Interviewer: The target is a bacterial SET domain-containing protein.

Target sequence: MKNGETMKQPERYSYLSPKVEARRCPDKGGYGVFAREKIHAGELITVWGGRVVTEEELDEVPIEQATHGIQVDEGIYLIPLGIDEPADMFNHSCNPNAGLFGQIALVAMRDIEPDEEVCFDYAMSDSSPYDEFECHCGEPTCRGKVTGNDWQLPELQARYEGYFSPYLQRRIQKMHSGK

Starting binder: MELKNAKKIIKNVILDGKEAIATFIIDEEANIYIKIVNKKTGEVVVELEAKIVDTRFRYASFINLSARRLHKKVLGKLPSEEDMDKLMEQFKGL

Modelled complex:
């Protein structure tokens, strides 16, 4: 008999503000995270937990976990421990109302009204070429295609100042050192 | 995995001169399945299934990672950005 190995997963591994909730988005075919009540600029929305993996390890984990990962450093990713954690359901927007605080936390960039979807721009953390997709966020400023190179765009660097993951902030600073 | 009212797309994929057939299936409940077989031998190179809760963005990631895993299994190493661009052009329209 072959030994089966099971890893007991924690019941909850991320913080999610009680002011938000996951909701089914029938017109998008999935879920999104929505404000239940007003959220003030600067408020903490989520702190992500999970498993830290390298880019090479990403090819060996369950694909549903790999597809929901967030890049936290050069070649380093944080992936969910399962598929039903509401904190892992934040969608992209090209005109976001939330931004990163550090590598693993999301804060409100402005006041967010009840029933508004809470989104961040994946360019704030992601520089992976395999996460390219056609965007249908519906915003007037929609880029059409979201890529792992979008952090290089000057308009995003200006708009998202202070909301990039630290590793991208370091890249952006290096780009502008001019030396 | 039981698929209901599924949309099925089949693509011929060429990687380093080797031909593969990629079958991609998604149903109305966002159950997603991909199977990639060597065209000559019928050997299954990639077979993955998932339930995607946000199919607009996670669908693209699922396809990208599936192509990346195909490349690694056929060529024994991770693709470069250029390798991925060439491979993803062949998955266009999924």

All the structures and binding effects discussed here are computed predictions, not measurements.

In the first trial, should I expect K to E at position 51 of the binder to leave binding intact, or change it?

Designer: Change it for the worse, the prediction says. The binder's K51, in a loop, only grazes target E64, and the variant has no reliable pose. Repulsion between the two glutamates is a plausible cause.

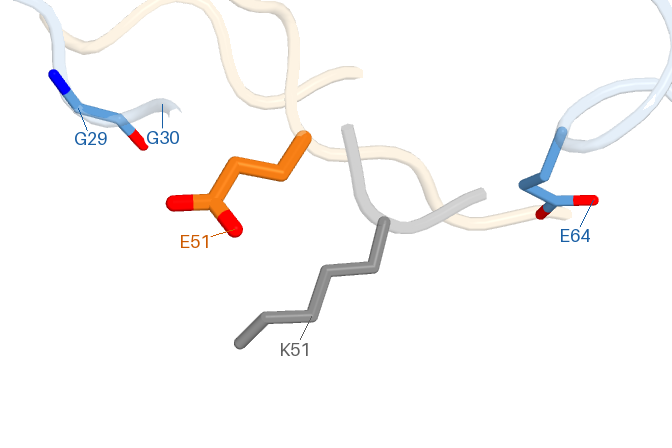
K to E at position 51, with the old side chain gray, the new one orange and target G29, G30 and E64 blue. The close-ups each come from a single predicted structure, whose polar contacts are dashed; the description keeps to bonds found in a majority of the models.

Interviewer: With V to F at position 53 and F to Y at position 57, is the binder stronger or weaker than the starting design?

Designer: Neither; it is predicted to be about on par, so the start stays. Binder loop residue V53 rests against target Y31, their backbones hydrogen-bonded, while F57, in the binder's first helix, meets target Y122 and F133. The variant's placement is too uncertain to explain the tie.

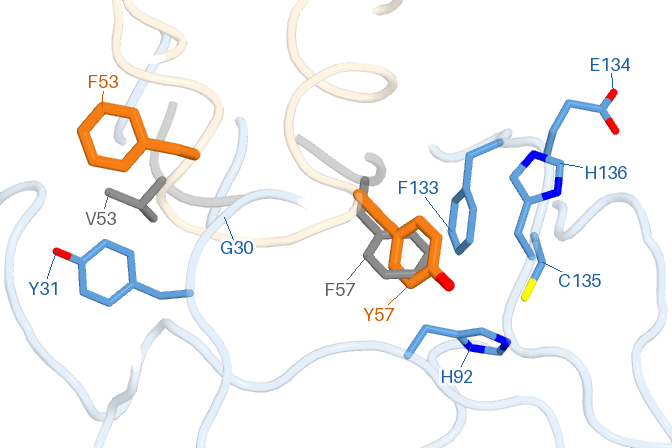
V to F at position 53 and F to Y at position 57, with target Y31, F133 and H136.

Interviewer: Are E to I at position 49 and A to N at position 50 expected to increase affinity?

Designer: No, a decrease is expected. On the binder's fourth strand, E49 brushes target I63 and A50 sits against target E64. With no dependable model of the new contacts, I can't blame either edit individually.

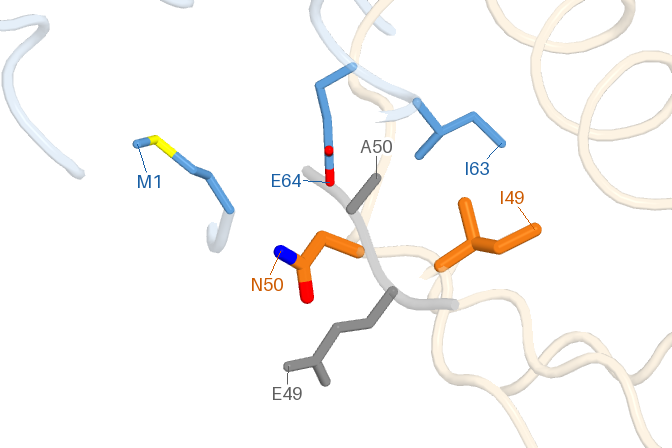
E to I at position 49 and A to N at position 50, with target I63 and E64.

Interviewer: How would D to L at position 54 change engagement with the target?

Designer: Modelled engagement is about unchanged, and the edit is not kept. Binder loop residue D54 skims target K28, G30, Y31 and N91. The leucine gains a backbone hydrogen bond with target Y31, but binder V53 loses its own. This and other traded contacts may cancel out.

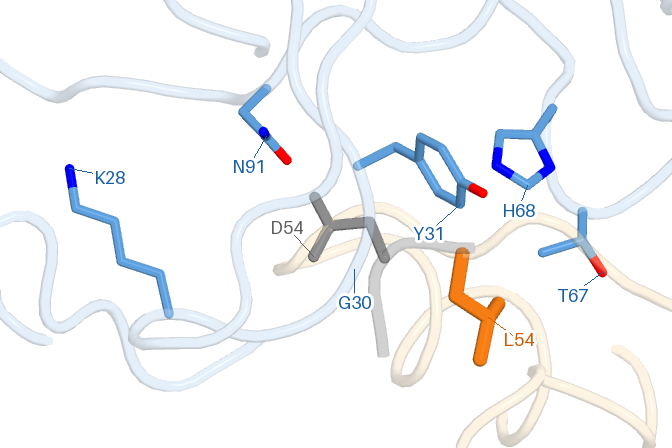
D to L at position 54, with target K28, G30, Y31 and N91.

Interviewer: What does F to E at position 57 do to affinity?

Designer: It reduces predicted affinity. The binder's F57 lies against target Y122 and F133. The glutamate can't be placed reliably, but a charged group probably suits those aromatic rings poorly.

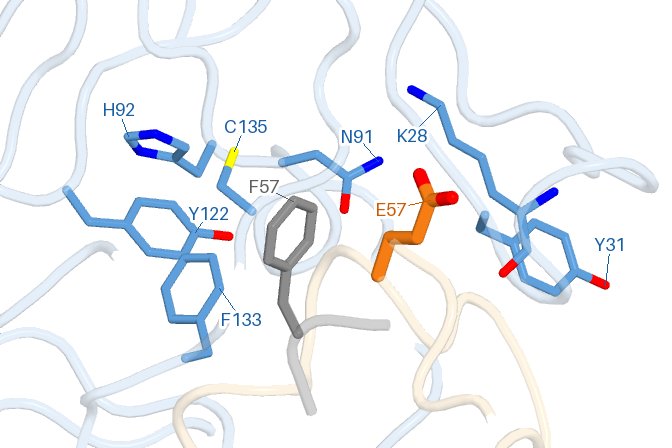
F to E at position 57, overlaid on the earlier pose, with target Y122 and F133.

Interviewer: Should I expect R to Y at position 68 to preserve binding, or alter it?

Designer: Expect a change for the worse. R68, in the binder's first helix, forms salt bridges with target E55 and D59 and hydrogen-bonds to the E55 backbone. The new pose is uncertain, but neutral tyrosine cannot pair charges, which likely explains the loss.

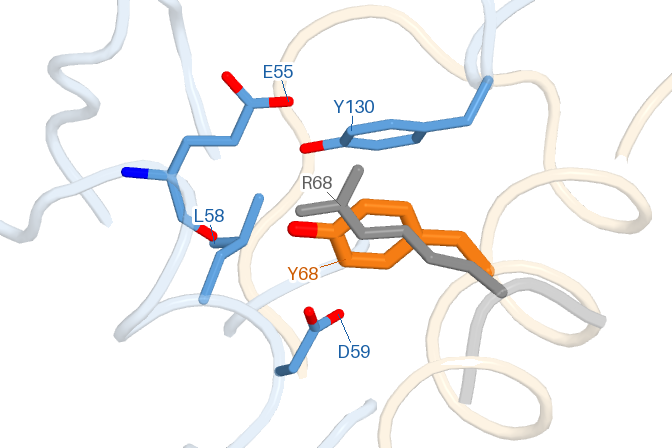
R to Y at position 68, overlaid on the earlier pose, with target E55 and D59.

Interviewer: Does L to N at position 65 make a stronger or weaker binder?

Designer: Weaker, as computed. On that same helix, L65 nestles among target I63, A66, T67 and Y130. No clear pose emerges for the variant, though polar asparagine is presumably a poor substitute in this largely nonpolar contact.

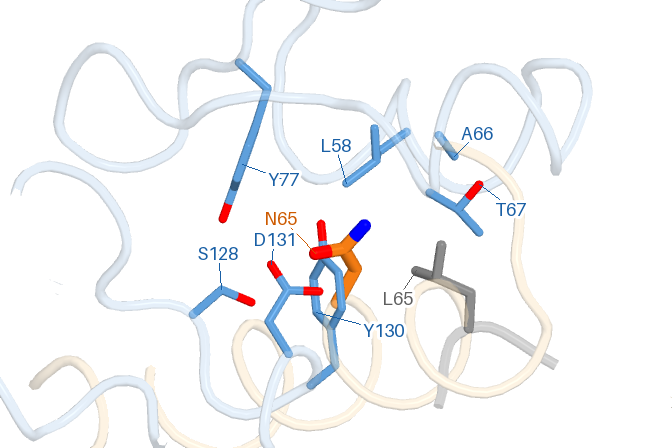
L to N at position 65, overlaid on the earlier pose, with target A66, T67 and Y130.

Interviewer: Is affinity expected to rise with L to V at position 65 and R to K at position 69?

Designer: No, it is expected to fall. The binder's R69 hydrogen-bonds to the backbone of target L58, D59 and V61. Lysine may not reproduce those bonds, and valine may fall short of leucine's contacts. The pose is unresolved, and this trial can't separate the edits.

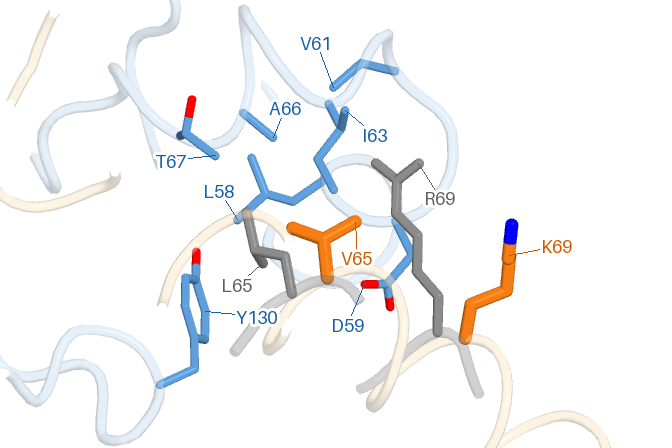
L to V at position 65 and R to K at position 69, overlaid on the earlier pose, with target L58, D59, V61 and I63.

Interviewer: How would A to Y at position 60 and M to V at position 84 affect engagement?

Designer: They weaken predicted engagement. Binder A60 touches target F133, while M84, in the binder's second helix, hardly reaches target Y130. Tyrosine might crowd the interface, but no trustworthy pose confirms that, and either edit could be responsible.

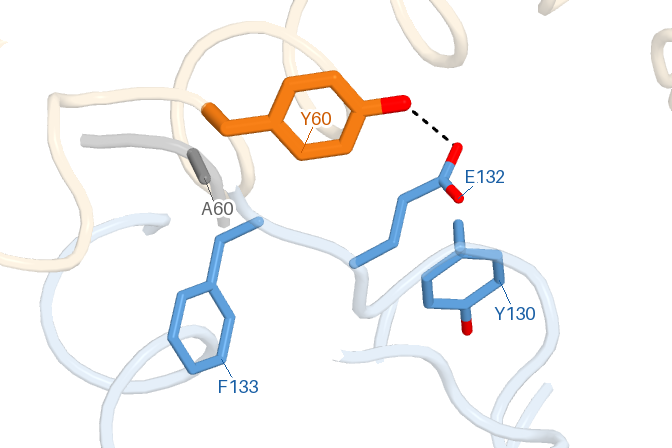
A to Y at position 60, with target Y130, E132 and F133.

Interviewer: What does D to H at position 54 do to affinity?

Designer: It raises predicted affinity over the start, giving a new best design so far. Where aspartate makes only glancing contact, histidine settles against target H68 and M89 and hydrogen-bonds to the target's D88 backbone, a bond binder R58 gives up. Since leucine brings no gain here, I infer that the ring and its hydrogen bonding matter beyond simply removing a charge.

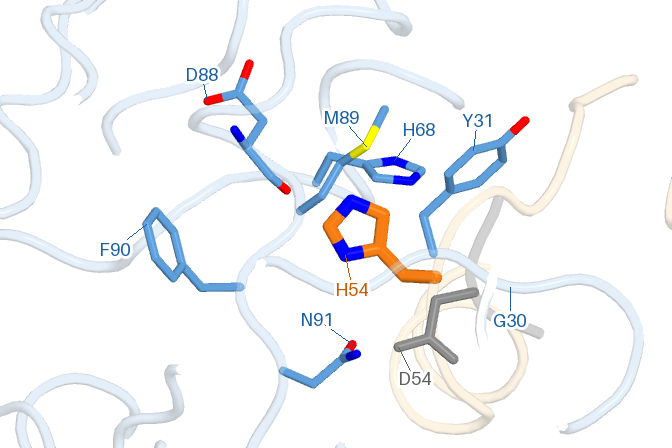
D to H at position 54, with target H68, D88 and M89.

Interviewer: With that histidine carried forward, should I expect L to W at position 65 and M to N at position 84 to leave binding intact?

Designer: No, expect it to worsen. In the best design so far, binder L65 contacts target I63, A66 and T67, and binder M84 leans on target Y130. The variant has no settled pose. Tryptophan may be too bulky, asparagine too polar, or both.

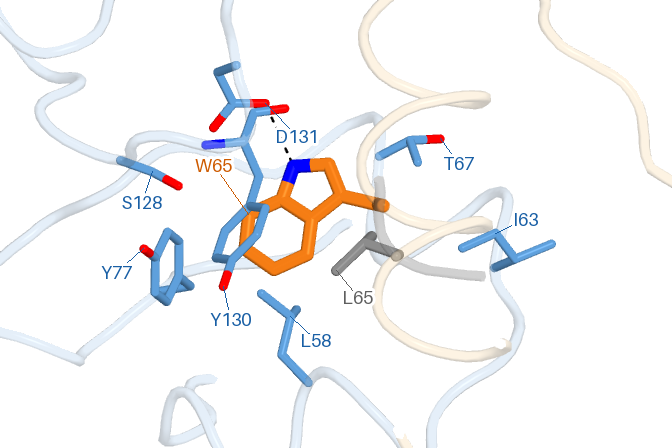
L to W at position 65, with target I63, T67 and Y130.

Interviewer: Is the variant with V to E at position 53 and R to Q at position 68 stronger or weaker than the best design so far?

Designer: It is predicted to be weaker. Binder position 53 shifts its backbone hydrogen bond from target Y31 to G30. The glutamine makes no lasting contact, forfeiting the salt bridges to target E55 and D59, although binder R69 picks one up with D59. Binder H54 also loses its bond to target D88. Either edit could contribute.

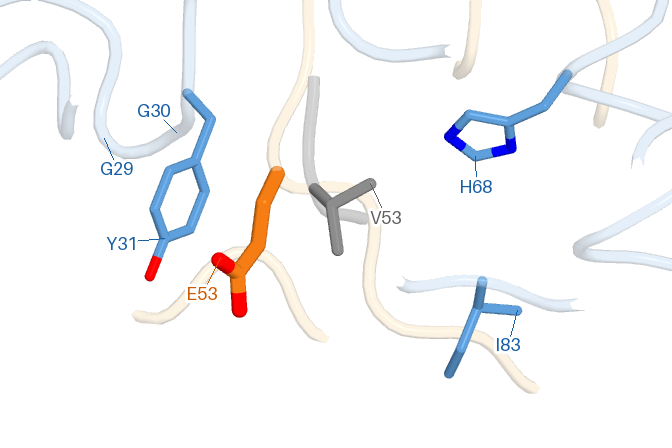
V to E at position 53, with target G30, Y31 and H68.

Interviewer: Are R to D at position 58 and F to N at position 62 expected to increase affinity?

Designer: No, a large decrease is expected. In the binder's first helix, R58 bonds to the backbone of target T67 and lies against target H68, while binder F62 covers target I63 and T67. The new contacts are unclear, but reversing a charge while removing an aromatic ring plausibly disrupts this patch.

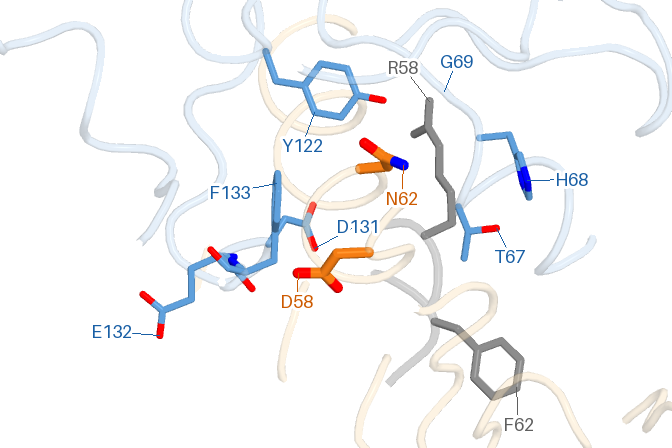
R to D at position 58 and F to N at position 62, overlaid on the earlier pose, with target T67 and H68.

Interviewer: How would A to Q at position 50 change engagement?

Designer: Computed engagement stays about level, so alanine remains. Glutamine keeps the contact with target E64 and adds a hydrogen bond to target T67. However, binder K51 and V53 lose their backbone bonds to target E64 and Y31, perhaps offsetting the gain.

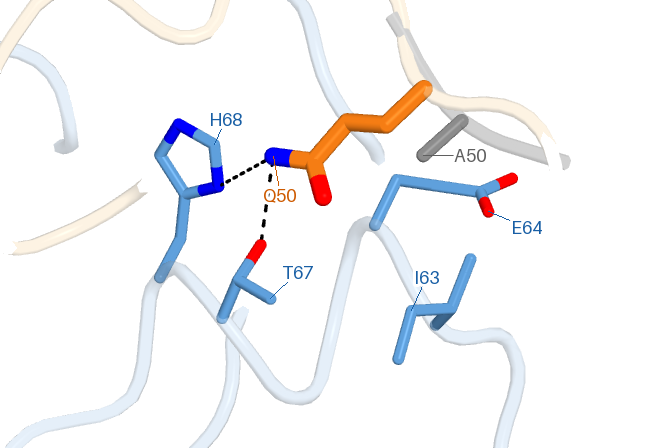
A to Q at position 50, with target E64 and T67.

Interviewer: What does R to K at position 69 do to affinity on its own?

Designer: It sharply reduces predicted affinity. The arginine bonds to the backbone of target L58, D59 and V61, whereas the lysine variant can't be positioned with confidence. Both are positive, so what likely matters is arginine's broad guanidinium group, which can span neighboring backbone carbonyls.

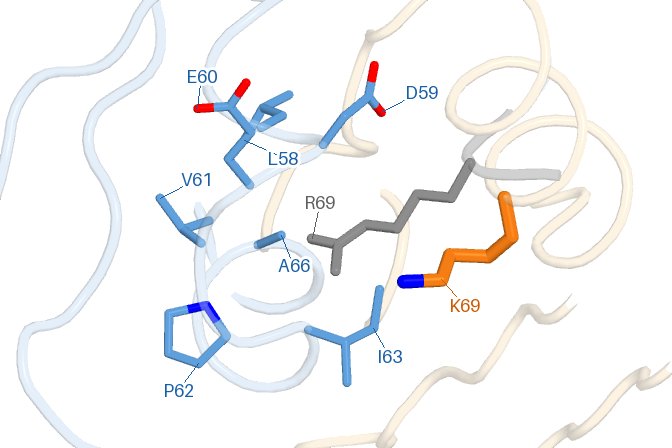
R to K at position 69, overlaid on the earlier pose, with target L58, D59 and V61.

Interviewer: Should I expect R to N at position 69 to leave binding intact, or change it?

Designer: Expect it to be far worse. Again there is no reliable pose, but asparagine is probably too short to reach the stretch of target backbone that arginine holds.

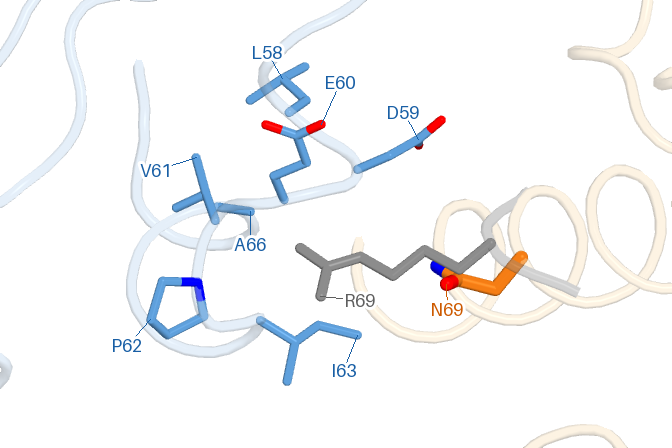
R to N at position 69, with target L58, D59 and V61.

Interviewer: Does N to K at position 64 give a stronger or weaker binder?

Designer: A much stronger one by prediction, and it becomes the best design so far. N64, in the binder's first helix, touches target Y130. Lysine preserves that contact and adds a salt bridge to target D131, suggesting that a long, positive side chain suits this acidic loop.

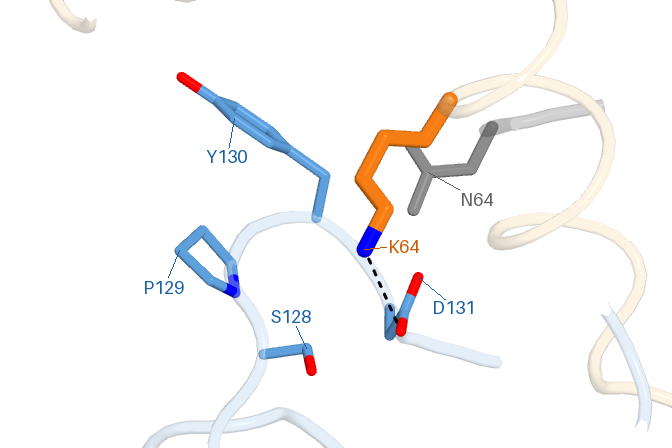
N to K at position 64, with target Y130 and D131.

Interviewer: On top of that, are I to E at position 52 and T to N at position 55 expected to increase affinity?

Designer: Yes, a large increase is expected, and both loop edits are kept. Binder I52 only brushes target T67 and H68, and the glutamate finds no steady partner. Binder T55 bonds through its backbone to target N91, while the asparagine hydrogen-bonds to both target N91 and Y122. Binder H54 gains contact with target G29 and G30, and binder F57 with target D126, as binder V53 loses its backbone bonds. The asparagine offers a tempting explanation, but neither edit is tried alone.

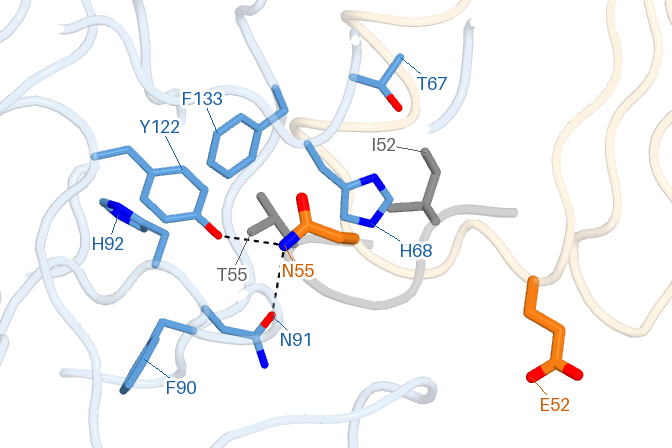
I to E at position 52 and T to N at position 55, with target T67, H68, N91 and Y122.

Interviewer: Which design ranks best overall?

Designer: The one combining D to H at position 54, N to K at position 64, I to E at position 52 and T to N at position 55. It is predicted to bind far better than the start, with a confidently modelled interface.

Its sequence: MELKNAKKIIKNVILDGKEAIATFIIDEEANIYIKIVNKKTGEVVVELEAKEVHNRFRYASFIKLSARRLHKKVLGKLPSEEDMDKLMEQFKGL

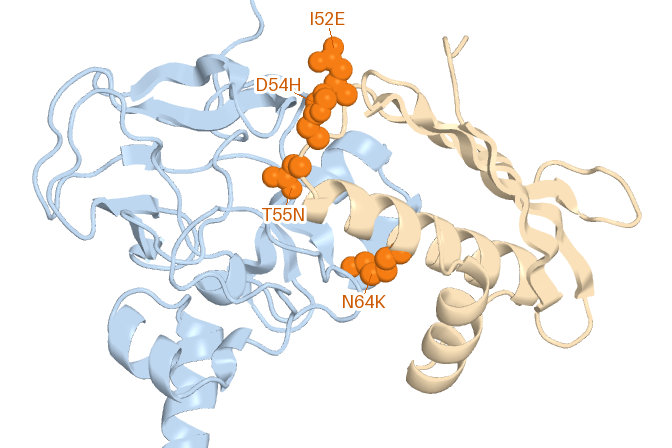
The whole final complex, with the target pale blue, the binder pale orange and side chains that differ from the start as orange spheres.

Interviewer: So what does this target want from a binder?

Designer: The predictions favor an interface carried by the binder's first helix, with positive side chains facing the target's acidic stretches: lysine at 64 for target D131, arginine at 68 for target E55 and D59, and especially arginine at 69 for the target backbone. They also favor an aromatic ring at 57 against target Y122 and F133, and leucine at 65 against target I63 and A66. Binder R58 and F62 look worth keeping, though they are only changed together.

In the binder loop before that helix, the predictions favor histidine at 54, with glutamate at 52 and asparagine at 55 as a pair. They argue against glutamate at 51 or 57, asparagine at 65, losing the charge at 68, and treating lysine as interchangeable with arginine at 69.